# Reviewing an antibody Fv against a Streptomyces glutaredoxin domain-containing protein

Target sequence: MPAPVRPDPAKVQMYWRPGCPYCAMLRRQLRRTGLSYEPVDIWKDQSGAAYVRSVNNGNETVPTVAVAGHPLTNPSARQVLEAVQRHAPHLLPETAPADAARRWRPRWPWRRTR

Starting Fv: VH: QVQLQESGPGLVKPSETLSLTCTVSGGSISSDDYIWGWIRQPPGKGLEWIGSILAIGFALYNPSLKSRVTISVDTSKNQFSLKMNSMTAADTAVYYCARTLSEEDEVTGRRRFYGLAYWGQGTLVTVSS VL: QSALTQPPSVSGAPGQRVAISCTGSSANIGAGYSVHWYQQLPRTAPKLLIYGNSKRPSGVPDRFSGSQSGTSASLVITGLQPEDEADYFCQSRDGSIAGWVFGTGTKVTVL

Predicted starting complex, target first:
Amino acid sequence: MPAPVRPDPAKVQMYWRPGCPYCAMLRRQLRRTGLSYEPVDIWKDQSGAAYVRSVNNGNETVPTVAVAGHPLTNPSARQVLEAVQRHAPHLLPETAPADAARRWRPRWPWRRTR
Amino acid sequence: QVQLQESGPGLVKPSETLSLTCTVSGGSISSDDYIWGWIRQPPGKGLEWIGSILAIGFALYNPSLKSRVTISVDTSKNQFSLKMNSMTAADTAVYYCARTLSEEDEVTGRRRFYGLAYWGQGTLVTVSS
Amino acid sequence: QSALTQPPSVSGAPGQRVAISCTGSSANIGAGYSVHWYQQLPRTAPKLLIYGNSKRPSGVPDRFSGSQSGTSASLVITGLQPEDEADYFCQSRDGSIAGWVFGTGTKVTVL
């Protein structure tokens, strides 16, 4: 039985699943803000699913966003950025070096097709 | 073709609140694709970032000013605004509104923001009794 | 307030090369945040000159170039012209304040 994995205190992590309309909406809006974050597919990551249950009274409610370890259930993009400002202000959107970010970050997961 | 114009009083008494509005034409603030900023420049001195705002209403502030500054956006009027409380003579400056360049990262799809390509003409605000 | 440090002034004769340094720290330029440069002619708003360390907006002559290394950045003007006499500011983001910082400014004088 997998134990909940504590979220990385240096990151914003978005817990999501395929077919989640609210996840798709939040992902689109966060993309437009420029916020860098790690997606965690709870259907593929058992420890991620356990974390989501641990902060949602046993429910696998998504999207759930962990901002430097602080959970937000079904947040708006504004609420995510406000939490980033409060708990991890160094992660706020910025004009990051384009080349480094492009080369080392994975592409967004496809929602329907490849 | 985007143009920004500051409006508001040119003279403010000490301890009063400054209220400035930036009106945007040739573009739309309701897009989440830009950062909108307020910058000031005391006469003969350098540029100081006051704060910035996204169309969704998320604002960041210079920590040295944060206790007395509020930035807001009104997408229905295509405007964003600055309020600064407790003005003193040290706040006498030219106040600019400005907007970033942005682009979409081809690999990640994430919006990226660069420098301030669009500036208003600036408005001098004098704090004097 | 700590800002990005620039020399107060630099000068050159027409046709010469001048360089303007922009010295930051591990919290800003050294953290990998891009550097932007602005030219400000007297009594006008700043004009974006260089963005993303080295990119020129449309309309900016190629005699202006930018670079970044370590915690510092540089603006180079080659073929200096009388109209280049202006104030120049660098700008980056600073992680310690979660916001923007400008350089102290450099007056370029054409002799």
């Amino acid at each position: 039985m997998p134990a909940p994995v504590r979220p990385d205190p240096a990151k914003v992590q978005m817990y999501w699943r395929p077919g989640c309309p609210y996840c798709a909406m939040l992902r689109r809006q966060l993309r437009r803000t420029g916020l860098s974050y790690e997606p965690v597919d709870i259907w593929k990551d058992q420890s991620g699913a356990a974390y989501v249950r641990s902060v949602n009274n046993g429910n696998e409610t998504v999207p759930t966003v962990a901002v430097a370890g602080h959970p937000l259930t079904n947040p708006s993009a504004r609420q995510v950025l406000e939490a980033v400002q409060r708990h991890a202000p160094h992660l706020l959107p910025e004009t990051a070096p384009a080349d480094a970010a492009r080369r080392w970050r994975p592409r967004w997961p496809w929602r329907r097709t490849r | 073709q985007v143009q920004l114009q500051e409006s508001g009083p040119g003279l403010v008494k000490p301890s009063e609140t400054l209220s400035l509005t930036c009106t945007v034409s040739g573009g739309s603030i309701s897009s989440d694709d830009y950062i909108w900023g307020w910058i000031r420049q005391p006469p003969g001195k350098g540029l100081e970032w006051i704060g910035s705002i996204l169309a969704i209403g998320f604002a960041l502030y210079n920590p040295s000013l944060k206790s007395r500054v509020t930035i807001s956006v009104d997408t229905s009027k295509n405007q964003f605004s600055l309020k600064m409380n407790s003005m003193t003579a040290a706040d006498t400056a030219v106040y600019y509104c400005a907007r970033t360049l942005s682009e979409e990262d081809e690999v990640t799809g994430r919006r990226r923001f660069y420098g301030l390509a669009y500036w208003g003409q600036g408005t001098l605000v004098t704090v004097s009794s | 307030q700590s800002a990005l440090t620039q020399p107060p002034s630099v000068s050159g004769a027409p046709g010469q090369r001048v360089a303007i340094s922009c010295t930051g720290s591990s919290a800003n330029i050294g953290a990998g945040y891009s550097v932007h440069w602005y030219q400000q002619l007297p009594r006008t708003a700043p004009k974006l000159l260089i963005y993303g360390n080295s990119k020129r907006p449309s309309g900016v002559p190629d005699r202006f170039s930018g670079s970044q290394s370590g915690t510092s950045a540089s603006l180079v003007i080659t073929g200096l012209q009388p109209e280049d006499e202006a104030d120049y500011f660098c700008q980056s983001r600073d992680g310690s304040i979660a916001g923007w910082v400008f350089g102290t400014g450099t007056k370029v004088t054409v002799l």

The target is a glutaredoxin domain-containing protein from Streptomyces. Every structure and binding outcome here comes from computation, with nothing measured. Binder residues carry H: for the heavy chain or L: for the light, target residues have no prefix, and numbering runs sequentially along each chain.

In the starting model, H:D33 forms a salt bridge with R32, while H:L54 and H:F113 flank T33 on the same helix. H:I56 and H:F58 cover a second helix, from A77 to Q85. CDR-H3 reaches the loop at G34 and S36, as well as A98 and R102, and L:R93 lies against E94. Each mutant is compared with the working design, the best so far, which begins as this Fv.

## 1. H:D32E/H:F58L

Computed binding goes down. H:D32 rests against R32, but the longer glutamate finds no lasting partner. In CDR-H2, H:F58 spans L81, E82, Q85 and L92, whereas leucine reaches only L81. Nearby contacts with T33 and A77 also disappear. Reduced coverage of the helices is a plausible cause, though the replacements cannot be judged separately.

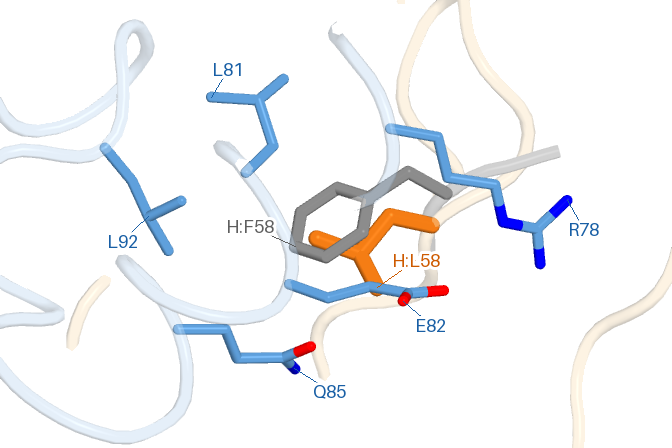
H:F58L beside R78, L81, E82, Q85 and L92, with the old side chain gray, the new one orange and target residues blue. In every panel, a dashed line is a polar contact in that particular model; the description keeps to bonds found in a majority of the models.

## 2. H:D105G

Predicted binding holds about level. Glycine gives up this CDR-H3 position's salt bridge with R102. The pose shifts, H:R110 picks up L35, and H:R112 no longer sits near the like charge of R102. Either the bridge is worth little or these adjustments offset its loss. The working design keeps its aspartate.

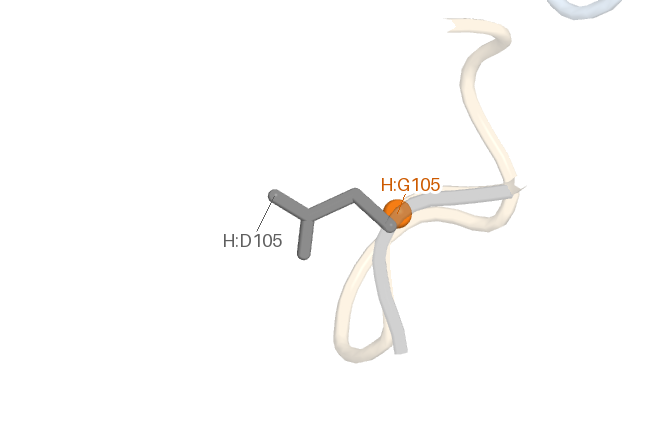
H:D105G, with the old binder laid onto the new pose and no target residue close enough to draw.

## 3. H:I56T/L:S34V

This pair brings a large predicted loss. H:I56 lies against A77 and R78, while L:S34 in CDR-L1 has no stable contact. The mutant cannot be placed reliably on the target, so its contacts are unknown. Smaller, polar threonine may cover the helix poorly, but valine could also disturb the light-chain loop.

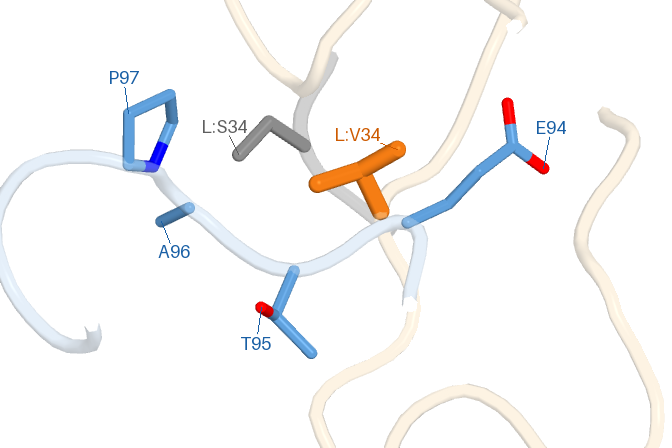
L:S34V near E94, T95, A96 and P97.

## 4. H:D33R/H:R112S

The calculation strongly disfavors this mutant. H:D33R puts a positive charge where an acid paired with R32, and H:R112S shortens a side chain that touches A98 and sits near R102. No dependable pose emerges. Repulsion from R32 is a reasonable suspect, although the charge reversal is not tested alone.

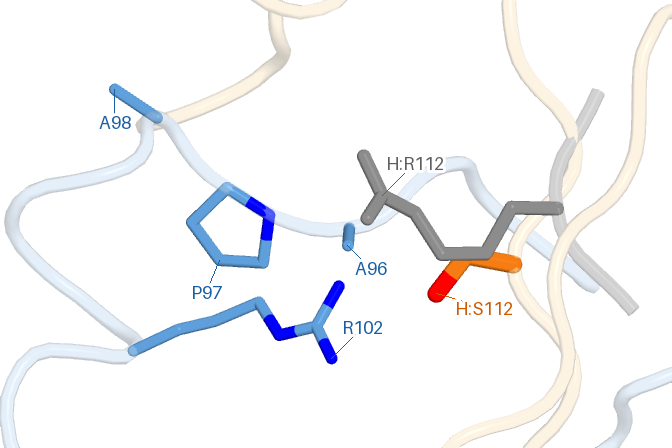
H:R112S near A96, P97, A98 and R102.

## 5. H:L54Q/L:Y33L

Computed binding goes up, and both replacements enter the working design. In CDR-H2, glutamine keeps leucine's contact with T33 and adds a hydrogen bond to its backbone. In CDR-L1, tyrosine only grazes E94, T95 and P97, whereas leucine settles against T95 and P97. H:D33 also lies closer against R32, and H:R112 is clear of R102. Both new side chains look suitable, and this mutant alone cannot divide the credit.

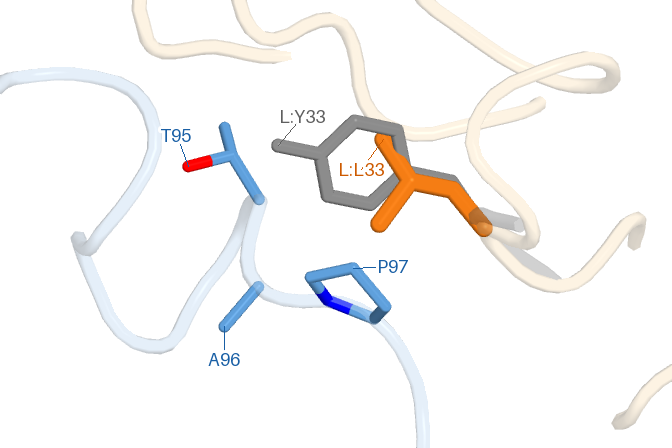
L:Y33L beside T95, A96 and P97, with the old binder laid onto the new pose.

## 6. H:L101Q/H:R110Y

The result is a predicted loss. Neither leucine nor glutamine at H:101 holds a target contact. H:R110 hydrogen-bonds to the G34 backbone and lies along G34 and S36. Tyrosine instead meets R31, S36 and Y37 in a shifted pose, without that bond. Arginine's flexible reach may suit this loop better, though H:L101Q could also alter the shape of CDR-H3.

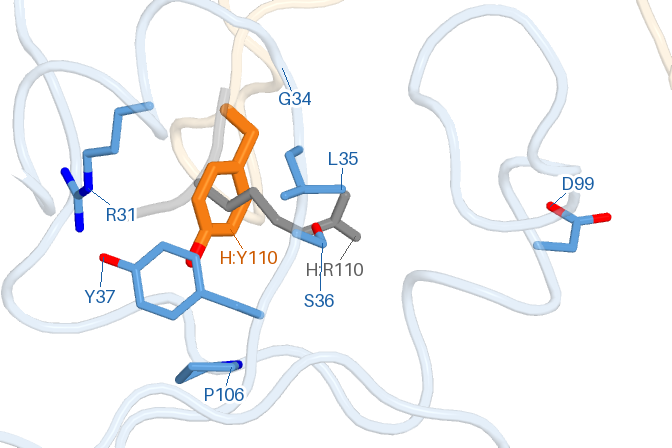
H:R110Y among R31, G34, L35, S36 and Y37.

## 7. H:Y34L/H:F58I

Computed binding drops sharply. Position H:34 in CDR-H1 has no lasting contact before or after. Isoleucine at H:58 retains L81, E82 and Q85 but misses L92. As in mutant 1, an aliphatic side chain covers less than the ring does. That modest change hardly explains so large a drop, and H:Y34L may contribute indirectly.

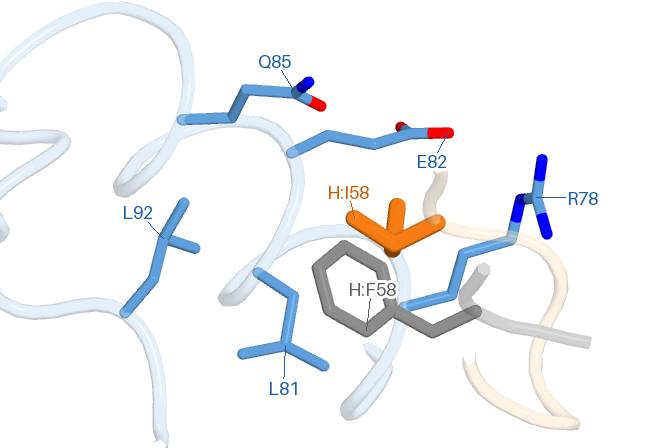
H:F58I beside R78, L81, E82, Q85 and L92.

## 8. H:F113P/L:D94S

The pair is computed to be highly unfavorable. H:F113 rests on T33, while L:D94 in CDR-L3 only brushes T95. The mutant has no trustworthy placement. Proline removes the aromatic ring and restricts the CDR-H3 backbone, either of which could matter, but its effect is not separated from the serine's.

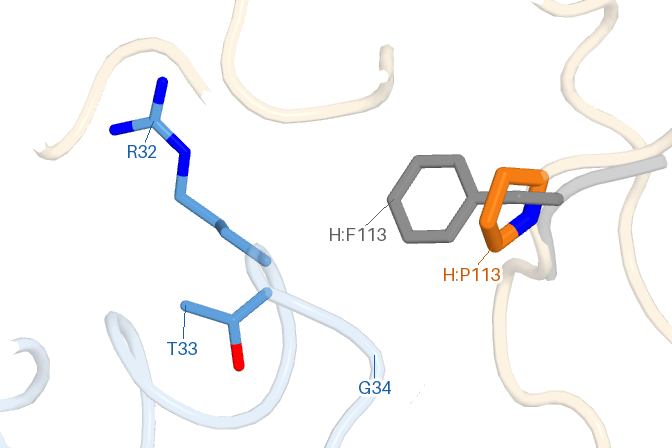
H:F113P near R32, T33 and G34, laid onto the earlier design's pose.

## 9. H:V107A

The calculation shows no real preference. Valine in CDR-H3 leans on R102, while alanine scarcely reaches it, and H:R110 gains contact with L35. Together with mutant 2, this suggests that contact with R102 is dispensable in these poses. Valine stays.

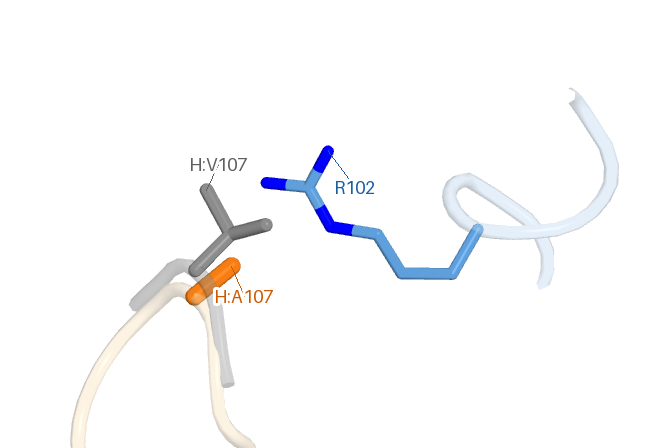
H:V107A beside R102.

## 10. H:Q54L

Computed binding is essentially unchanged. Restoring leucine removes the hydrogen bond to the T33 backbone but preserves contact with that residue, so the bond appears to add little. This mutant differs from the starting Fv only by L:Y33L, which points to that replacement as the main source of the predicted gain in mutant 5. The working design retains glutamine.

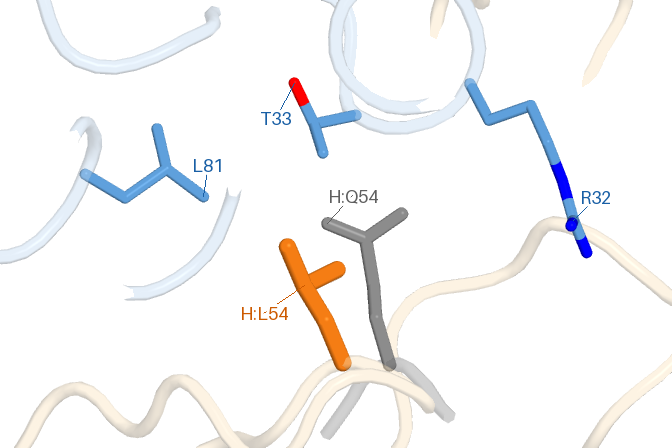
H:Q54L near R32, T33 and L81.

## 11. H:E103L

There is neither a predicted gain nor a loss. Glutamate and leucine both lack a persistent target contact at this CDR-H3 position, which probably explains why removing the charge matters so little in this pose. Glutamate is kept.

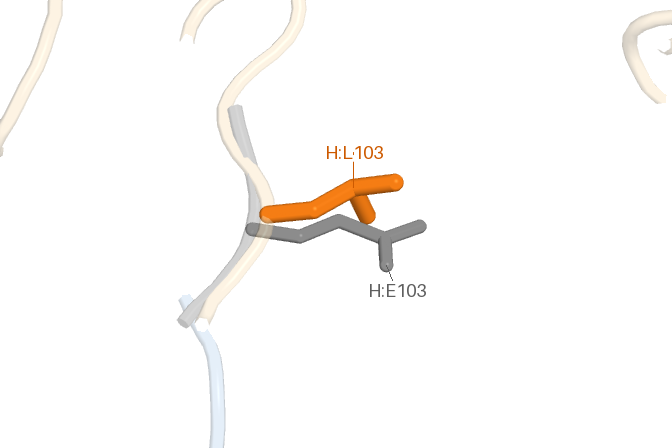
H:E103L, with the old binder laid onto the new pose and no target residue within drawing range.

## 12. L:K55N

This replacement is computed to be neutral. Neither lysine nor asparagine at this CDR-L2 position engages the target consistently. Shedding a positive charge seems to achieve little without a direct partner, even against an arginine-rich target, and the working design is unchanged.

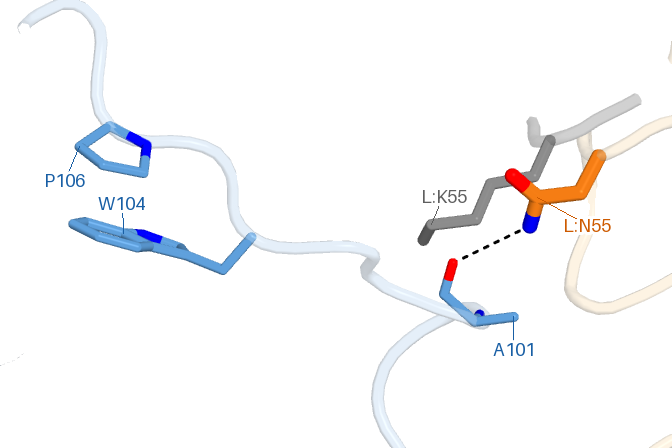
L:K55N near A101, W104 and P106.

## 13. L:S58A/L:R93D

A large predicted loss follows. Position L:58 in CDR-L2 stays out of contact. In CDR-L3, aspartate lies against E94 as arginine did, but now one acid faces another. H:R112 gains a salt bridge with D99, which does not make up the difference. Charge repulsion at E94 is the likelier explanation, though L:R93D is not isolated.

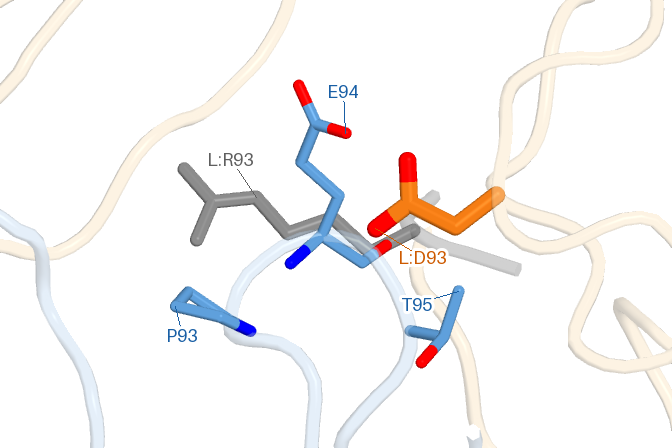
L:R93D beside P93, E94 and T95.

## 14. H:Y34E

The calculation favors this replacement, and it joins the working design. Tyrosine has no stable target contact, whereas glutamate forms a salt bridge with R107 in the target's basic tail. The pose shifts, R107 gains hydrogen bonds with H:S102 and the H:D32 backbone, and H:E103 meets R105.

As the only change, the glutamate earns the credit. Its charge probably draws R107 in between CDR-H1 and CDR-H3, something the leucine in mutant 7 could not offer.

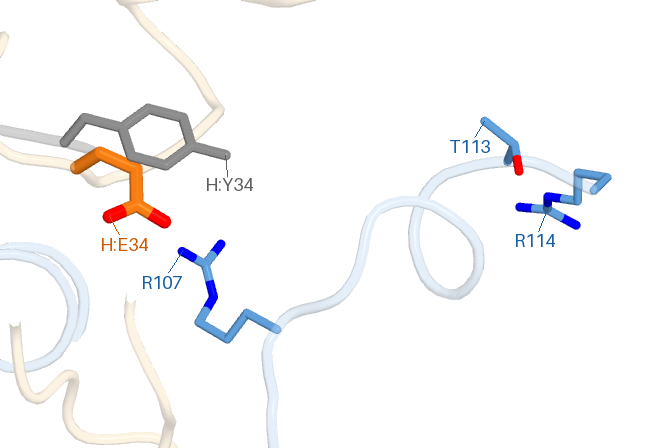
H:Y34E with R107, T113 and R114.

## 15. H:I56H/H:S102Y

Computed binding falls steeply. H:I56 covers A77 and R78, and H:S102 holds R107 through hydrogen bonds, including one between their backbones. The mutant yields no reliable complex. Tyrosine may crowd R107, and histidine may fit the helix poorly. As in mutant 3, a more polar residue at H:56 accompanies an uncertain pose, but again it does not come alone.

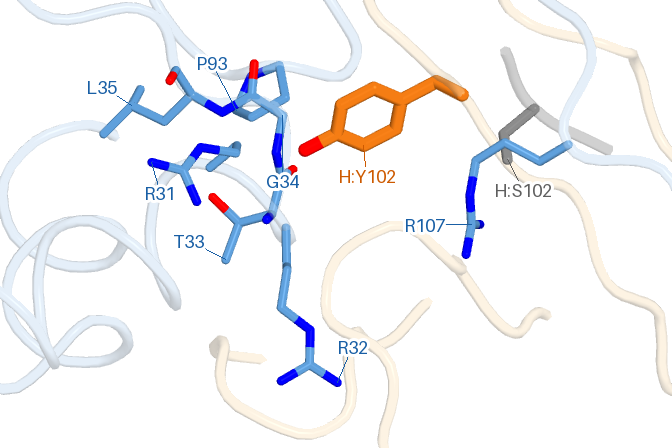
H:S102Y with R31, R32, T33 and R107, laid onto the earlier design's pose.

## 16. H:G57F/H:V107T

This mutant is heavily disfavored by the calculation. Glycine in CDR-H2 just skims R78, while phenylalanine makes a backbone hydrogen bond to it. Threonine at H:107 loses valine's faint contact with R102. The pose shifts and L:R93 bonds to the P93 backbone, but R107 loses its links to H:D32, H:E34 and H:S102.

The new bonds seem a poor exchange for that network. Since H:107 tolerates alanine in an earlier design, the bulky ring at H:57 is the stronger suspect.

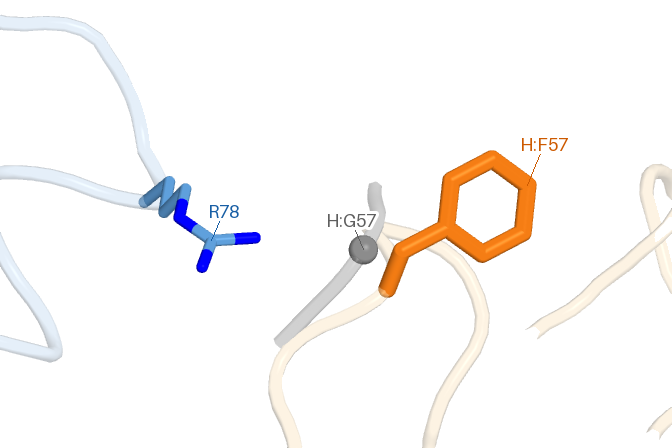
H:G57F beside R78.

## 17. H:Y118Q/L:L33G

Computed binding goes down. H:Y118 in CDR-H3 has only a glancing contact with P109, and glutamine has none that lasts. Glycine at L:33 gives up leucine's contact with T95. In the shifted pose, H:D32 and H:S102 lose hydrogen bonds to R107, and H:E103 leaves R105. This fits a useful role for L:L33, though either replacement could unsettle the tail.

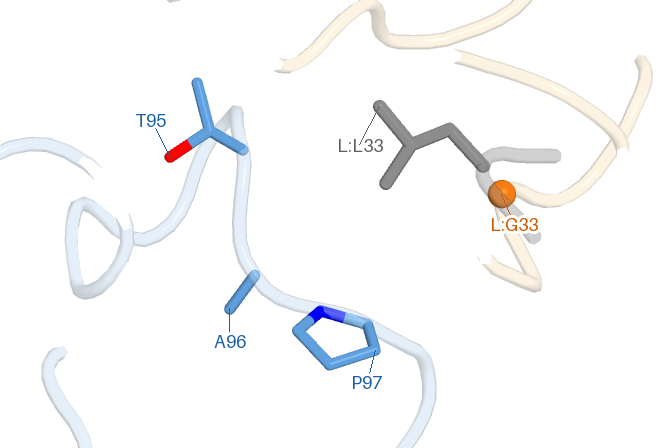
L:L33G near T95, A96 and P97.

## The final design

The best design overall is mutant 14: VH: QVQLQESGPGLVKPSETLSLTCTVSGGSISSDDEIWGWIRQPPGKGLEWIGSIQAIGFALYNPSLKSRVTISVDTSKNQFSLKMNSMTAADTAVYYCARTLSEEDEVTGRRRFYGLAYWGQGTLVTVSS VL: QSALTQPPSVSGAPGQRVAISCTGSSANIGAGLSVHWYQQLPRTAPKLLIYGNSKRPSGVPDRFSGSQSGTSASLVITGLQPEDEADYFCQSRDGSIAGWVFGTGTKVTVL

It carries H:Y34E/H:L54Q/L:Y33L, its predicted binding is far better than that of the starting Fv, and its interface is modelled with confidence.

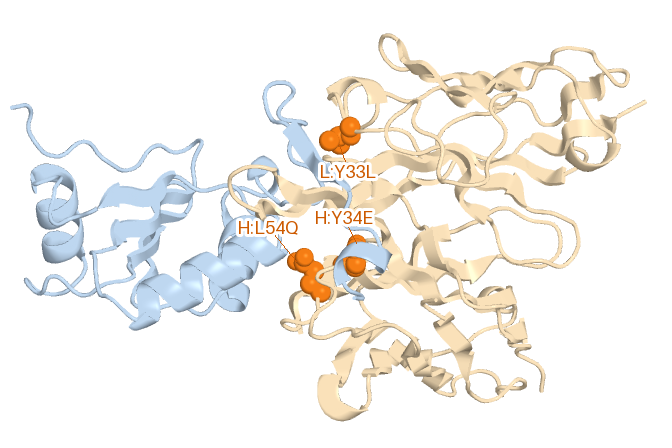
The whole final complex, with the target pale blue, the binder pale orange and side chains that differ from the start as orange spheres.

## What this target wants

The predictions favor acids facing the target's arginines. H:E34 at R107 has the most direct support, with small, polar H:S102 alongside and H:D33 bridging both R32 and R107. In the final model, H:E104 and H:E106 also pair with R105 and R103, through salt bridges and backbone hydrogen bonds, although neither position is varied. E94 calls for the opposite charge, supplied by L:R93, and takes hydrogen bonds from H:S52 and L:W100.

Elsewhere, the predictions favor leucine at L:33 against T95. Evidence from paired replacements also supports keeping H:I56 on A77 and R78, aromatic H:F58 across L81 to L92, H:F113 on T33, and H:R110 at the G34 backbone. Position H:54 accepts leucine or glutamine. H:103, H:105, H:107 and L:55 tolerate the single replacements tried, but all those tests precede the shift that engages the tail.

The changes to avoid, all inferred from pairs, are charge reversal at H:33 or L:93, bulk at H:57 or H:102, polar residues at H:56, smaller aliphatic residues at H:58, glycine at L:33 and proline at H:113. A new hydrogen bond or salt bridge does not by itself ensure a predicted gain, particularly if it comes at the expense of the hold on R107.